# Mutations in a minibinder against a Microvirgula DUF488 protein

The target is a DUF488 domain-containing protein from Microvirgula, and its sequence may represent one domain of the protein.

Target sequence: MSDCHIVSARVYAPADWPAGHRVLVDRLWPRGVRKAALEGVEWNRAVAPSTGLRQAWHAGELDPRGFALAYCNELAAAPDGWRPLLAGLARGETLVLLTAVRDVAHSHVPVLEQFLRARLAMPGDALASPVCYAPELDGKRRD

Starting binder sequence: QKEDKIKLSVNILPIGGYEILLIRVVNPEKGIEVLIAAIPGRNDSDEEIFKFIKRSIKRFLKKYGIPYSPDVEKEMKEIFEQIKELKKKR

Structure prediction before any mutation:
Amino acid sequence: MSDCHIVSARVYAPADWPAGHRVLVDRLWPRGVRKAALEGVEWNRAVAPSTGLRQAWHAGELDPRGFALAYCNELAAAPDGWRPLLAGLARGETLVLLTAVRDVAHSHVPVLEQFLRARLAMPGDALASPVCYAPELDGKRRD
Amino acid sequence: QKEDKIKLSVNILPIGGYEILLIRVVNPEKGIEVLIAAIPGRNDSDEEIFKFIKRSIKRFLKKYGIPYSPDVEKEMKEIFEQIKELKKKR
Repeated sequence: MSDCHIVSARVYAPADWPAGHRVLVDRLWPRGVRKAALEGVEWNRAVAPSTGLRQAWHAGELDPRGFALAYCNELAAAPDGWRPLLAGLARGETLVLLTAVRDVAHSHVPVLEQFLRARLAMPGDALASPVCYAPELDGKRRD
Repeated sequence: QKEDKIKLSVNILPIGGYEILLIRVVNPEKGIEVLIAAIPGRNDSDEEIFKFIKRSIKRFLKKYGIPYSPDVEKEMKEIFEQIKELKKKR
């Protein structure tokens, strides 16, 4: 059913990190973590929620459904961050999503995981070209 | 001026008691992939979900100057069946 291996762990518990491609998926560097502690970890800010979305979430302006939708649209608009992750998953590589967030189960991490799983399971064309899509309309929407 | 074919597909992201539709629009000849994320309303019927997706696709086509052709309509009908099948698996 699900052959891809995506797991998550907190950045502060390195003894719990499974083997695999380890990717920090937070926009901000984790407080109190030295660079040497994350040697071998890719910091992928492109797949993290934007600053504005994170602020809206913390301000209570979004419920979980609204946050997840906004975050999925951010991911959809900026595929360069996650397309390489799909390539690794397609090769059978384990993807380890690392975060400093305390409550991982109610963070952006499960949304990112489900986004990757859903995209990987879609019928694949051999389309490796850069995205030519303009992500937003200017002016009227302010979305 | 070359006619662009598109392919459409959909999948569901199950997140904590609600679902997000991920819609994929592909132009294979140009290698373009666009993803659209959408949440249907809590009590939307299959037909209401289909209308929402159709509206979203029409916005994309208009943005890129692509006419809503009979081939696009055929792809839309296939999306509707995919949504029904995905919901059965849920």

The site comprises helical target residues within Pro64–Arg83 and Val111–Ala121, together with the loop beginning at Met122. The binder, 90 residues long, faces it mainly with three strands. All structures and outcomes here are computed predictions, not laboratory measurements.

Each trial mutates the best design so far, called the reference, which is initially the starting binder. Mutated positions always belong to the binder.

## 1. Leu35→Ile

Leu35, on strand 3, rests against target Ala76, Trp82, Phe115 and Arg119. Carrying Leu35→Ile, the binder is predicted to be greatly impaired in binding relative to the reference. The variant cannot be placed reliably on the target. Isoleucine matches leucine in size but branches next to the backbone, which may fit this largely hydrophobic patch poorly. Leu35 stays.

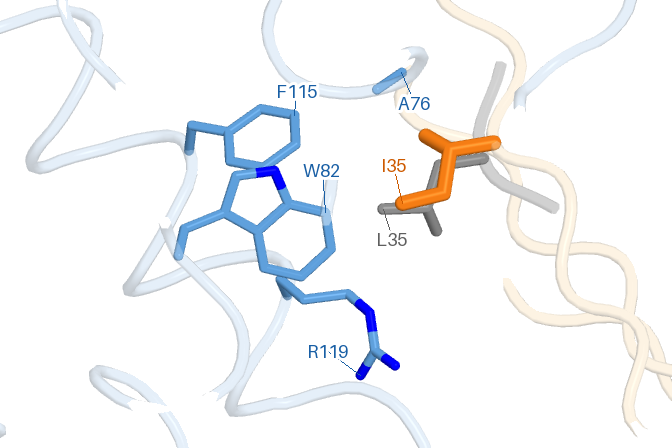
Leu35→Ile with target Ala76, Trp82, Phe115 and Arg119; close-ups show the old side chain in gray, the new one in orange and target residues in blue. In every panel, a dashed line is a polar contact in that particular model; a bond that most other predictions lack is treated as absent in the text.

## 2. Asn11→Lys

Asn11, on strand 1, hydrogen-bonds to the backbone of target Ala118 and touches Ala118 and Met122. Against the reference, Asn11→Lys likely ties on predicted binding. Lysine gives up the hydrogen bond but adds target Ala121, while binder Leu22 loses contact with target Arg119. The longer chain may compensate for these losses. Asn11 stays.

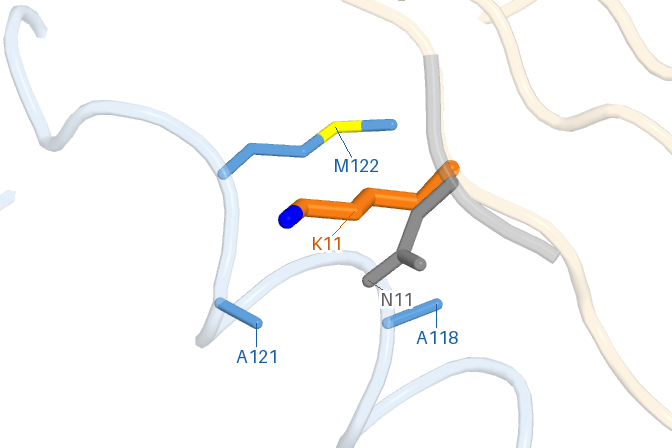
Asn11→Lys with target Ala118, Ala121 and Met122.

## 3. Ile39→Leu

Ile39, on strand 3, lies against target Arg65 and Leu69. The predicted effect of Ile39→Leu on binding is favorable. Leucine has the same partners, so the contacts alone do not explain the gain; its more distant branch point may sit better against Leu69 and the hydrocarbon stem of Arg65. This variant becomes the reference.

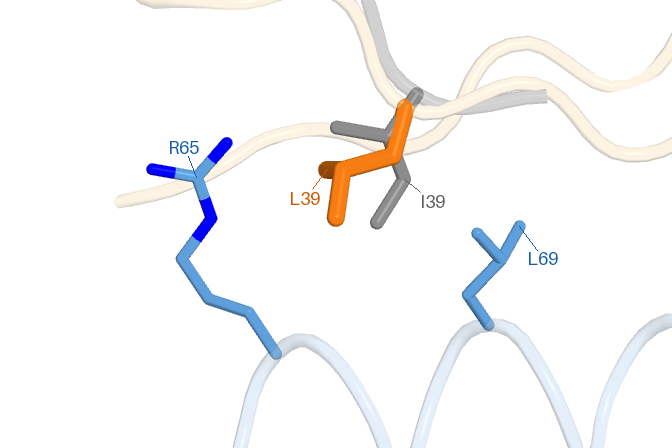
Ile39→Leu with target Arg65 and Leu69.

## 4. Glu29→Ile

Glu29 occupies a binder loop and has no persistent target partner. Glu29→Ile has essentially no effect on the modelled interaction. Isoleucine also stays clear of the target, which probably explains why trading a charge for a hydrophobic group matters so little. Glu29 stays.

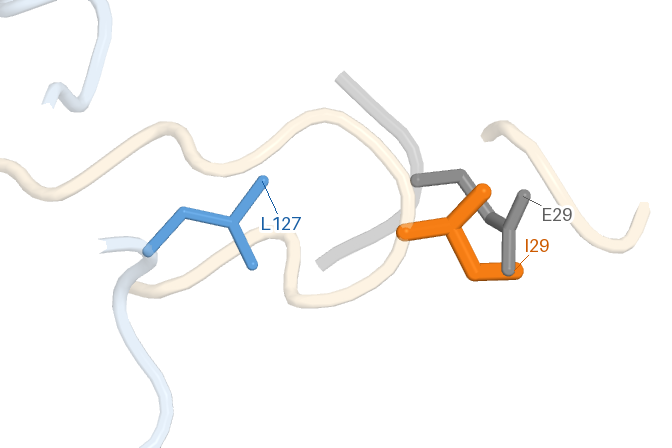
Glu29→Ile with target Leu127.

## 5. Arg24→Tyr

Arg24, on strand 2, touches target Met122 and the like-charged Arg119, hydrogen-bonds to the backbone of Pro123 and Gly124, and forms a salt bridge with Asp125. For the Arg24→Tyr variant, predicted affinity falls sharply relative to the reference. No dependable binding arrangement emerges. A rigid, neutral ring probably cannot reproduce the reach and hydrogen bonding of arginine along this target loop. Arg24 stays.

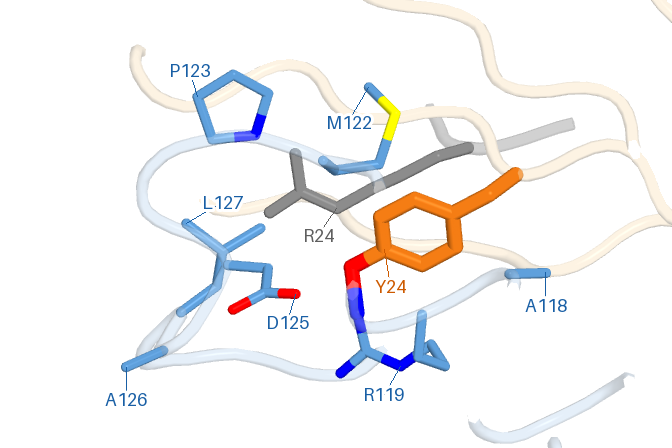
Arg24→Tyr with target Arg119, Met122, Pro123 and Asp125.

## 6. Arg55→His

Arg55, in helix 1, makes no lasting contact with the target. Computed binding strength for the Arg55→His variant seems level with the reference. Histidine finds no partner either, suggesting that the position lies outside the working interface. Arg55 stays.

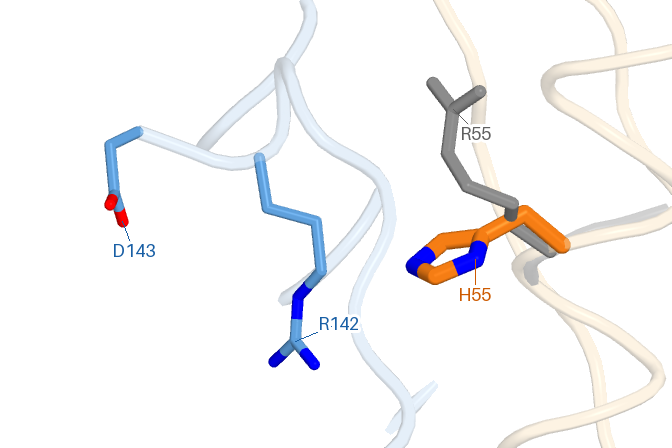
Arg55→His with target Arg142 and Asp143.

## 7. Val10→Ala and Ala37→Pro

Val10, on strand 1, only grazes target Met122, and Ala37, on strand 3, touches target Cys72. Carrying both mutations, the binder is predicted to bind better than the reference. Ala10 remains marginal, whereas Pro37 meets Cys72, Asn73 and Ala76; binder Leu22 loses contact with target Arg119. The compact proline ring may cover more of the target helix, although neither mutation is tested alone and the credit cannot be divided. Both enter the new reference.

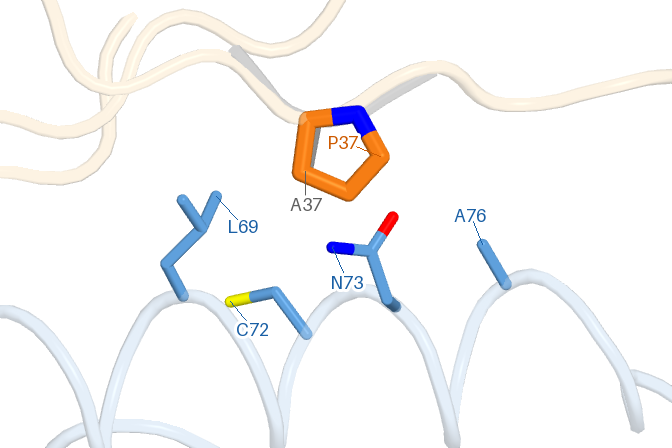
Ala37→Pro with target Leu69, Cys72, Asn73 and Ala76.

## 8. Ser9→Ile and Leu13→Glu

On strand 1, Ser9 brushes target Met122 and Pro123, while Leu13 lies on Gln114, Phe115 and Ala118. Against the reference, Ser9→Ile with Leu13→Glu likely loses heavily on predicted binding. Ile9 meets Met122, Glu13 retains only Ala118, and the binder shifts. Binder Asn11 loses its hydrogen bond and contact with target Ala118, and binder Pro14 leaves target Gln114. Binder Ile15, Tyr18 and Leu22 newly touch target Phe115, Pro64 and Ala118, respectively. A carboxylate facing the nonpolar Phe115 is a plausible cause, but Ile9 may contribute. Neither mutation is kept.

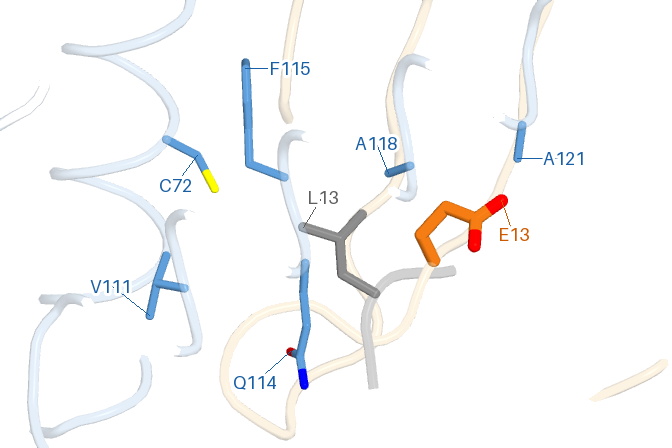
Leu13→Glu with target Gln114, Phe115 and Ala118.

## 9. Ile15→Val

Ile15, on strand 1, contacts target Val111 and Gln114. The computed effect of Ile15→Val on binding is negligible. Valine keeps both partners, while binder Ser9 gains target Pro123 and binder Tyr18 gains target Pro64. A slightly shorter hydrophobic side chain apparently suffices here. Ile15 stays.

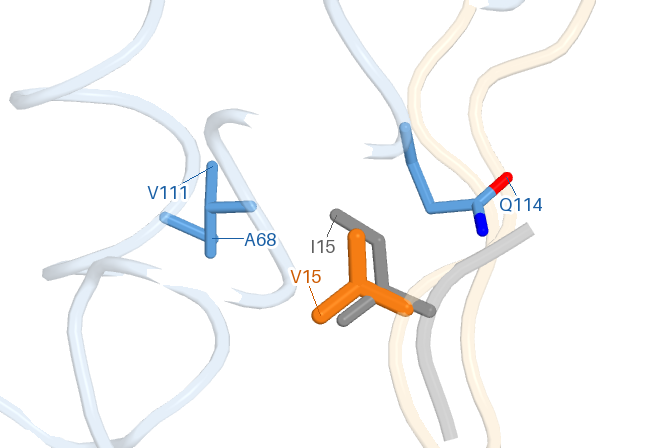
Ile15→Val with target Ala68, Val111 and Gln114.

## 10. Leu13→Ile and Ile57→Val

Leu13 touches target Gln114, Phe115 and Ala118, whereas Ile57, in helix 1, has no regular target contact. Together, the mutations have little effect on the modelled interaction. Ile13 keeps Gln114 and Phe115 but loses Ala118, and Val57 remains unengaged. Binder Leu22 regains target Arg119, and binder Ile15 leaves target Gln114. Continued hydrophobic cover of Phe115 may be what preserves the fit. The reference is unchanged.

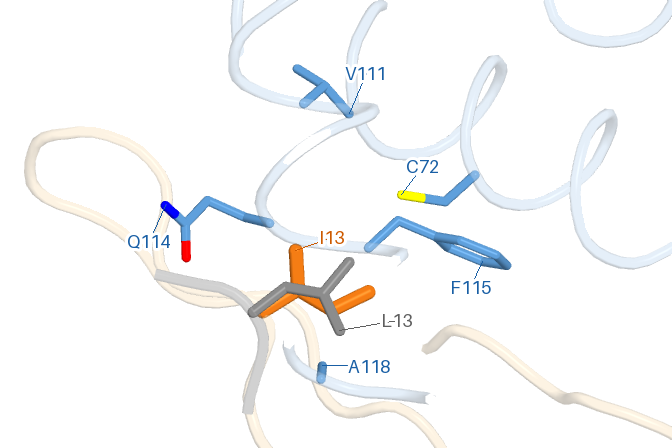
Leu13→Ile with target Gln114, Phe115 and Ala118.

## 11. Leu22→Ile and Arg24→Asp

On strand 2, Leu22 lies against target Phe115 and Met122, while Arg24 touches Arg119 and Met122 and hydrogen-bonds to the Pro123 backbone. For the Leu22→Ile, Arg24→Asp variant, predicted affinity drops far below that of the reference. Its position on the target is uncertain. Aspartate removes the like charge beside Arg119, but it is short and cannot donate arginine's hydrogen bond. That explanation agrees with trial 5, although altered branching at position 22 could also be responsible. Neither mutation is kept.

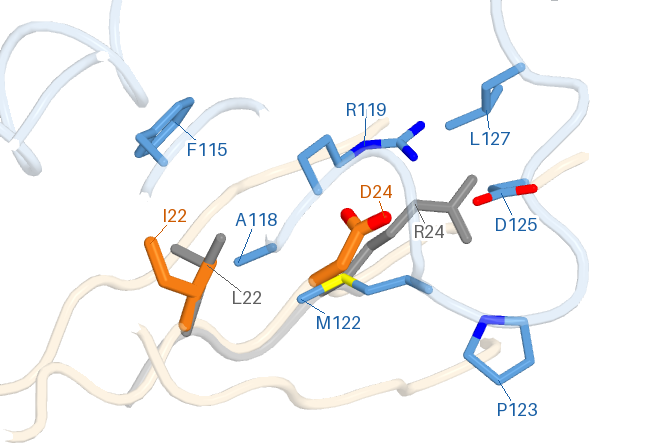
Leu22→Ile and Arg24→Asp, with the variant laid onto the reference pose, beside target Phe115, Arg119, Met122 and Pro123.

## 12. Tyr18→His

Tyr18, on strand 2, hydrogen-bonds to the backbone of target Pro64 and touches Arg65 and Ala68. Predicted binding strength for the Tyr18→His variant seems similar to that of the reference. The smaller ring retains only Arg65, suggesting that the hydrogen bond and the Ala68 contact contribute little. Tyr18 stays.

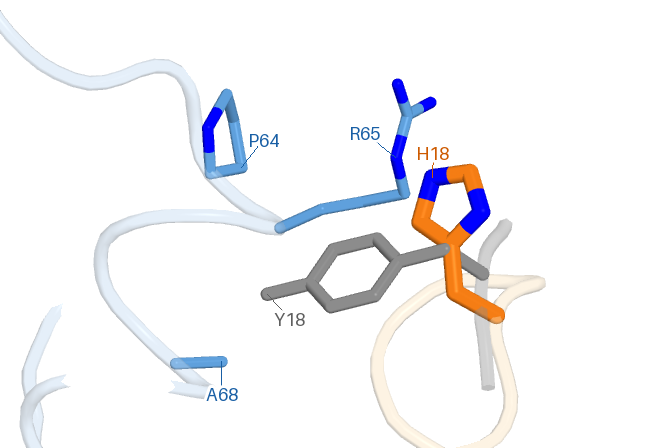
Tyr18→His with target Pro64, Arg65 and Ala68.

## 13. Leu13→Ile

Leu13, which contacts target Gln114, Phe115 and Ala118, is now mutated alone. Carrying Leu13→Ile, the binder is about unchanged in predicted binding. Isoleucine again keeps Gln114 and Phe115 and gives up Ala118. Unlike position 35, this position appears to accept either isomer. Leu13 stays.

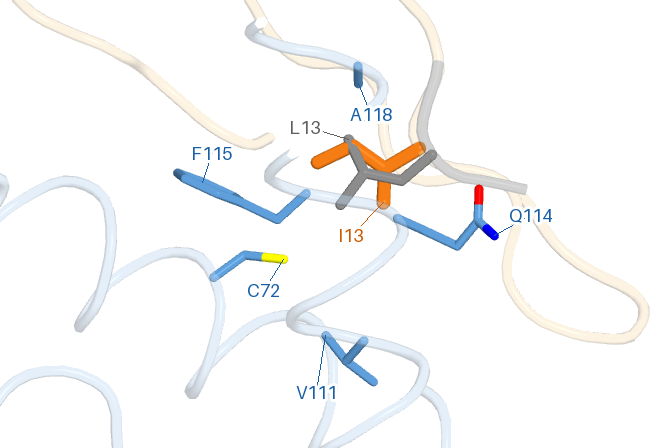
Leu13→Ile with target Val111, Gln114, Phe115 and Ala118.

## 14. Phe80→Met

Phe80, in helix 2, does not engage the target. Against the reference, Phe80→Met likely ties on computed binding. Methionine makes no stable target contact either, and one bulky hydrophobic residue presumably substitutes for another without disturbing the interface. Phe80 stays.

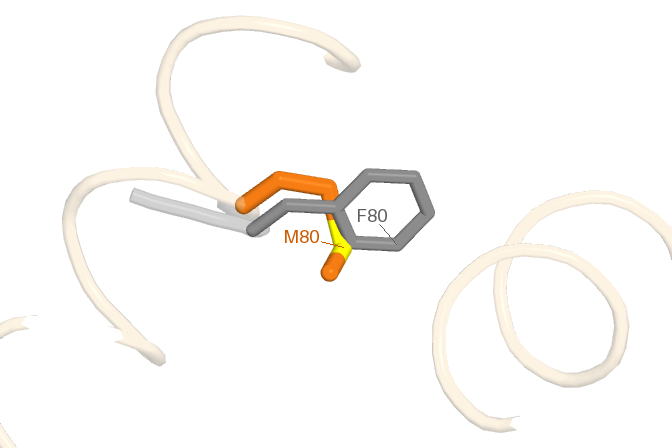
Phe80→Met, with no target residue close enough to be drawn.

## 15. Leu35→Val

Leu35 still contacts target Ala76, Trp82, Phe115 and Arg119. The predicted effect of Leu35→Val on binding is unfavorable. Valine keeps the first three partners but misses Arg119, while binder Ser9 and Tyr18 gain target Pro123 and Pro64, respectively. Valine, like isoleucine, branches next to the backbone, so both results suggest a need for leucine's shape. The contacts do not explain why isoleucine, tested in the starting binder, costs more. Leu35 stays.

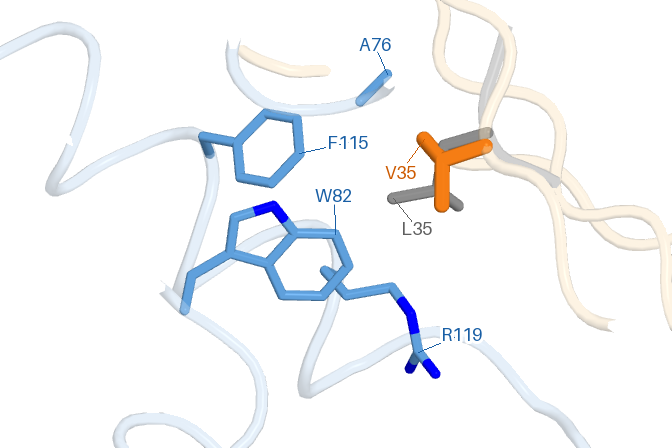
Leu35→Val with target Ala76, Trp82, Phe115 and Arg119.

## 16. Ala38→Ile

Ala38, on strand 3, makes only glancing contact with target Leu69. Ala38→Ile has a favorable effect on the modelled interaction. Isoleucine is equally peripheral to Leu69, so the contacts do not account for the gain. Its preference for strands may help steady the segment between binder Pro37 and Leu39. This variant becomes the reference.

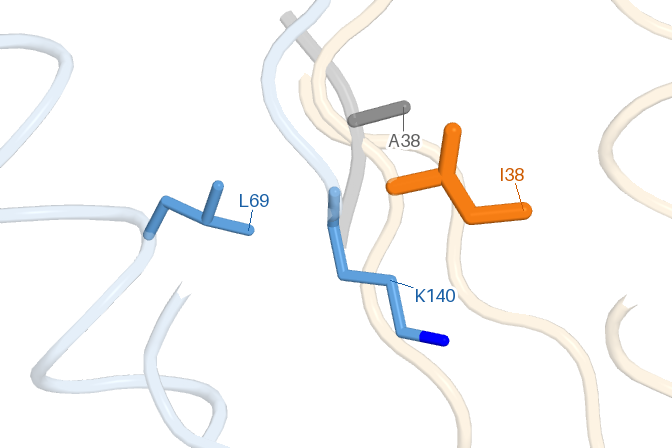
Ala38→Ile with target Leu69 and Lys140.

## 17. Ile20→Glu and Glu48→Val

Ile20, on strand 2, rests on target Ala68, while Glu48, in helix 1, has no consistent target partner. For the Ile20→Glu, Glu48→Val variant, predicted affinity falls steeply relative to the reference. No trustworthy complex is obtained. Placing a charge against the nonpolar Ala68 is the more obvious liability, but an effect of Val48 on the binder's helix cannot be excluded. Neither mutation is kept.

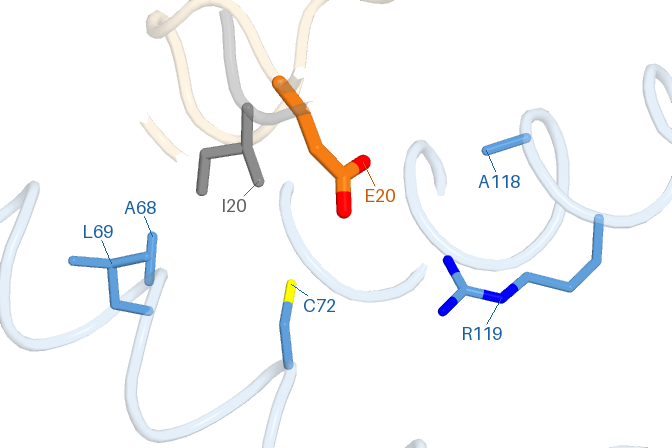
Ile20→Glu with target Ala68, Leu69 and Cys72.

## 18. Leu13→Ile and Lys84→Arg

Leu13 contacts target Gln114, Phe115 and Ala118, and Lys84, in helix 2, lies off the interface. Computed binding strength for the Leu13→Ile, Lys84→Arg variant seems level with the reference. Ile13 once more loses only Ala118, Arg84 gains no partner, and binder Arg42 approaches the like-charged target Arg65. Both substitutions conserve side-chain character, which probably explains the tolerance. Neither is kept.

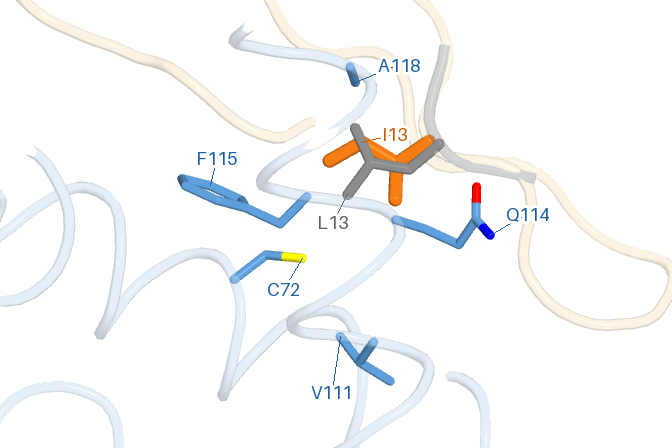
Leu13→Ile with target Cys72, Gln114, Phe115 and Ala118.

## The final design and what the predictions favor

The best design overall comes from trial 16 and carries Val10→Ala, Ala37→Pro, Ala38→Ile and Ile39→Leu. It is predicted to bind far better than the starting binder, and its interface is modelled with confidence.

Final binder sequence: QKEDKIKLSANILPIGGYEILLIRVVNPEKGIEVLIPILPGRNDSDEEIFKFIKRSIKRFLKKYGIPYSPDVEKEMKEIFEQIKELKKKR

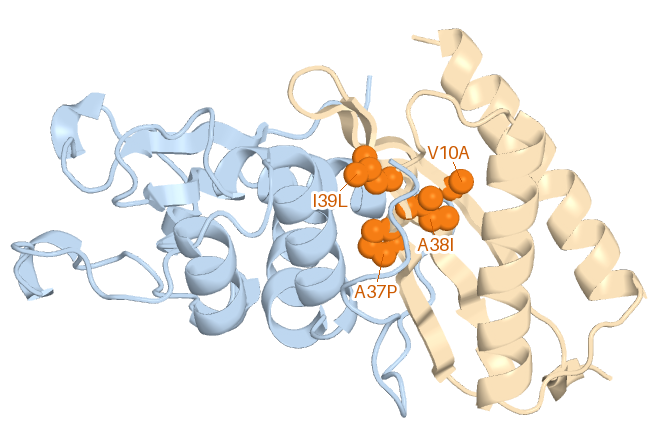
The final complex, with the target in pale blue, the binder in pale orange and side chains that differ from the start as orange spheres.

The predictions favor a hydrophobic strand surface around target Phe115, supplied by binder Leu13, Leu22 and Leu35. Position 35, which also meets target Trp82 and Arg119, prefers leucine to isoleucine or valine, whereas position 13 accepts isoleucine. Along the target helix running through Arg65 and Ala76, the favored binder residues are Ile20 against Ala68, Leu39 against Arg65 and Leu69, and Pro37, introduced together with Ala10, against Cys72, Asn73 and Ala76. Isoleucine is preferred to alanine at position 38, perhaps for the strand's own sake.

Among polar residues, the predictions favor retaining binder Arg24, which reaches the backbone of target Pro123 despite the nearby Arg119. Binder Glu33 forms salt bridges with target Arg83 and Arg119, although its importance is untested. Binder positions 11, 15 and 18 tolerate the substitutions tried, as do the outlying positions 29, 55, 57, 80 and 84.

The changes to avoid are branching next to the backbone at position 35, tyrosine at 24 and, on the less certain evidence of paired mutations, acidic side chains at 13, 20 or 24.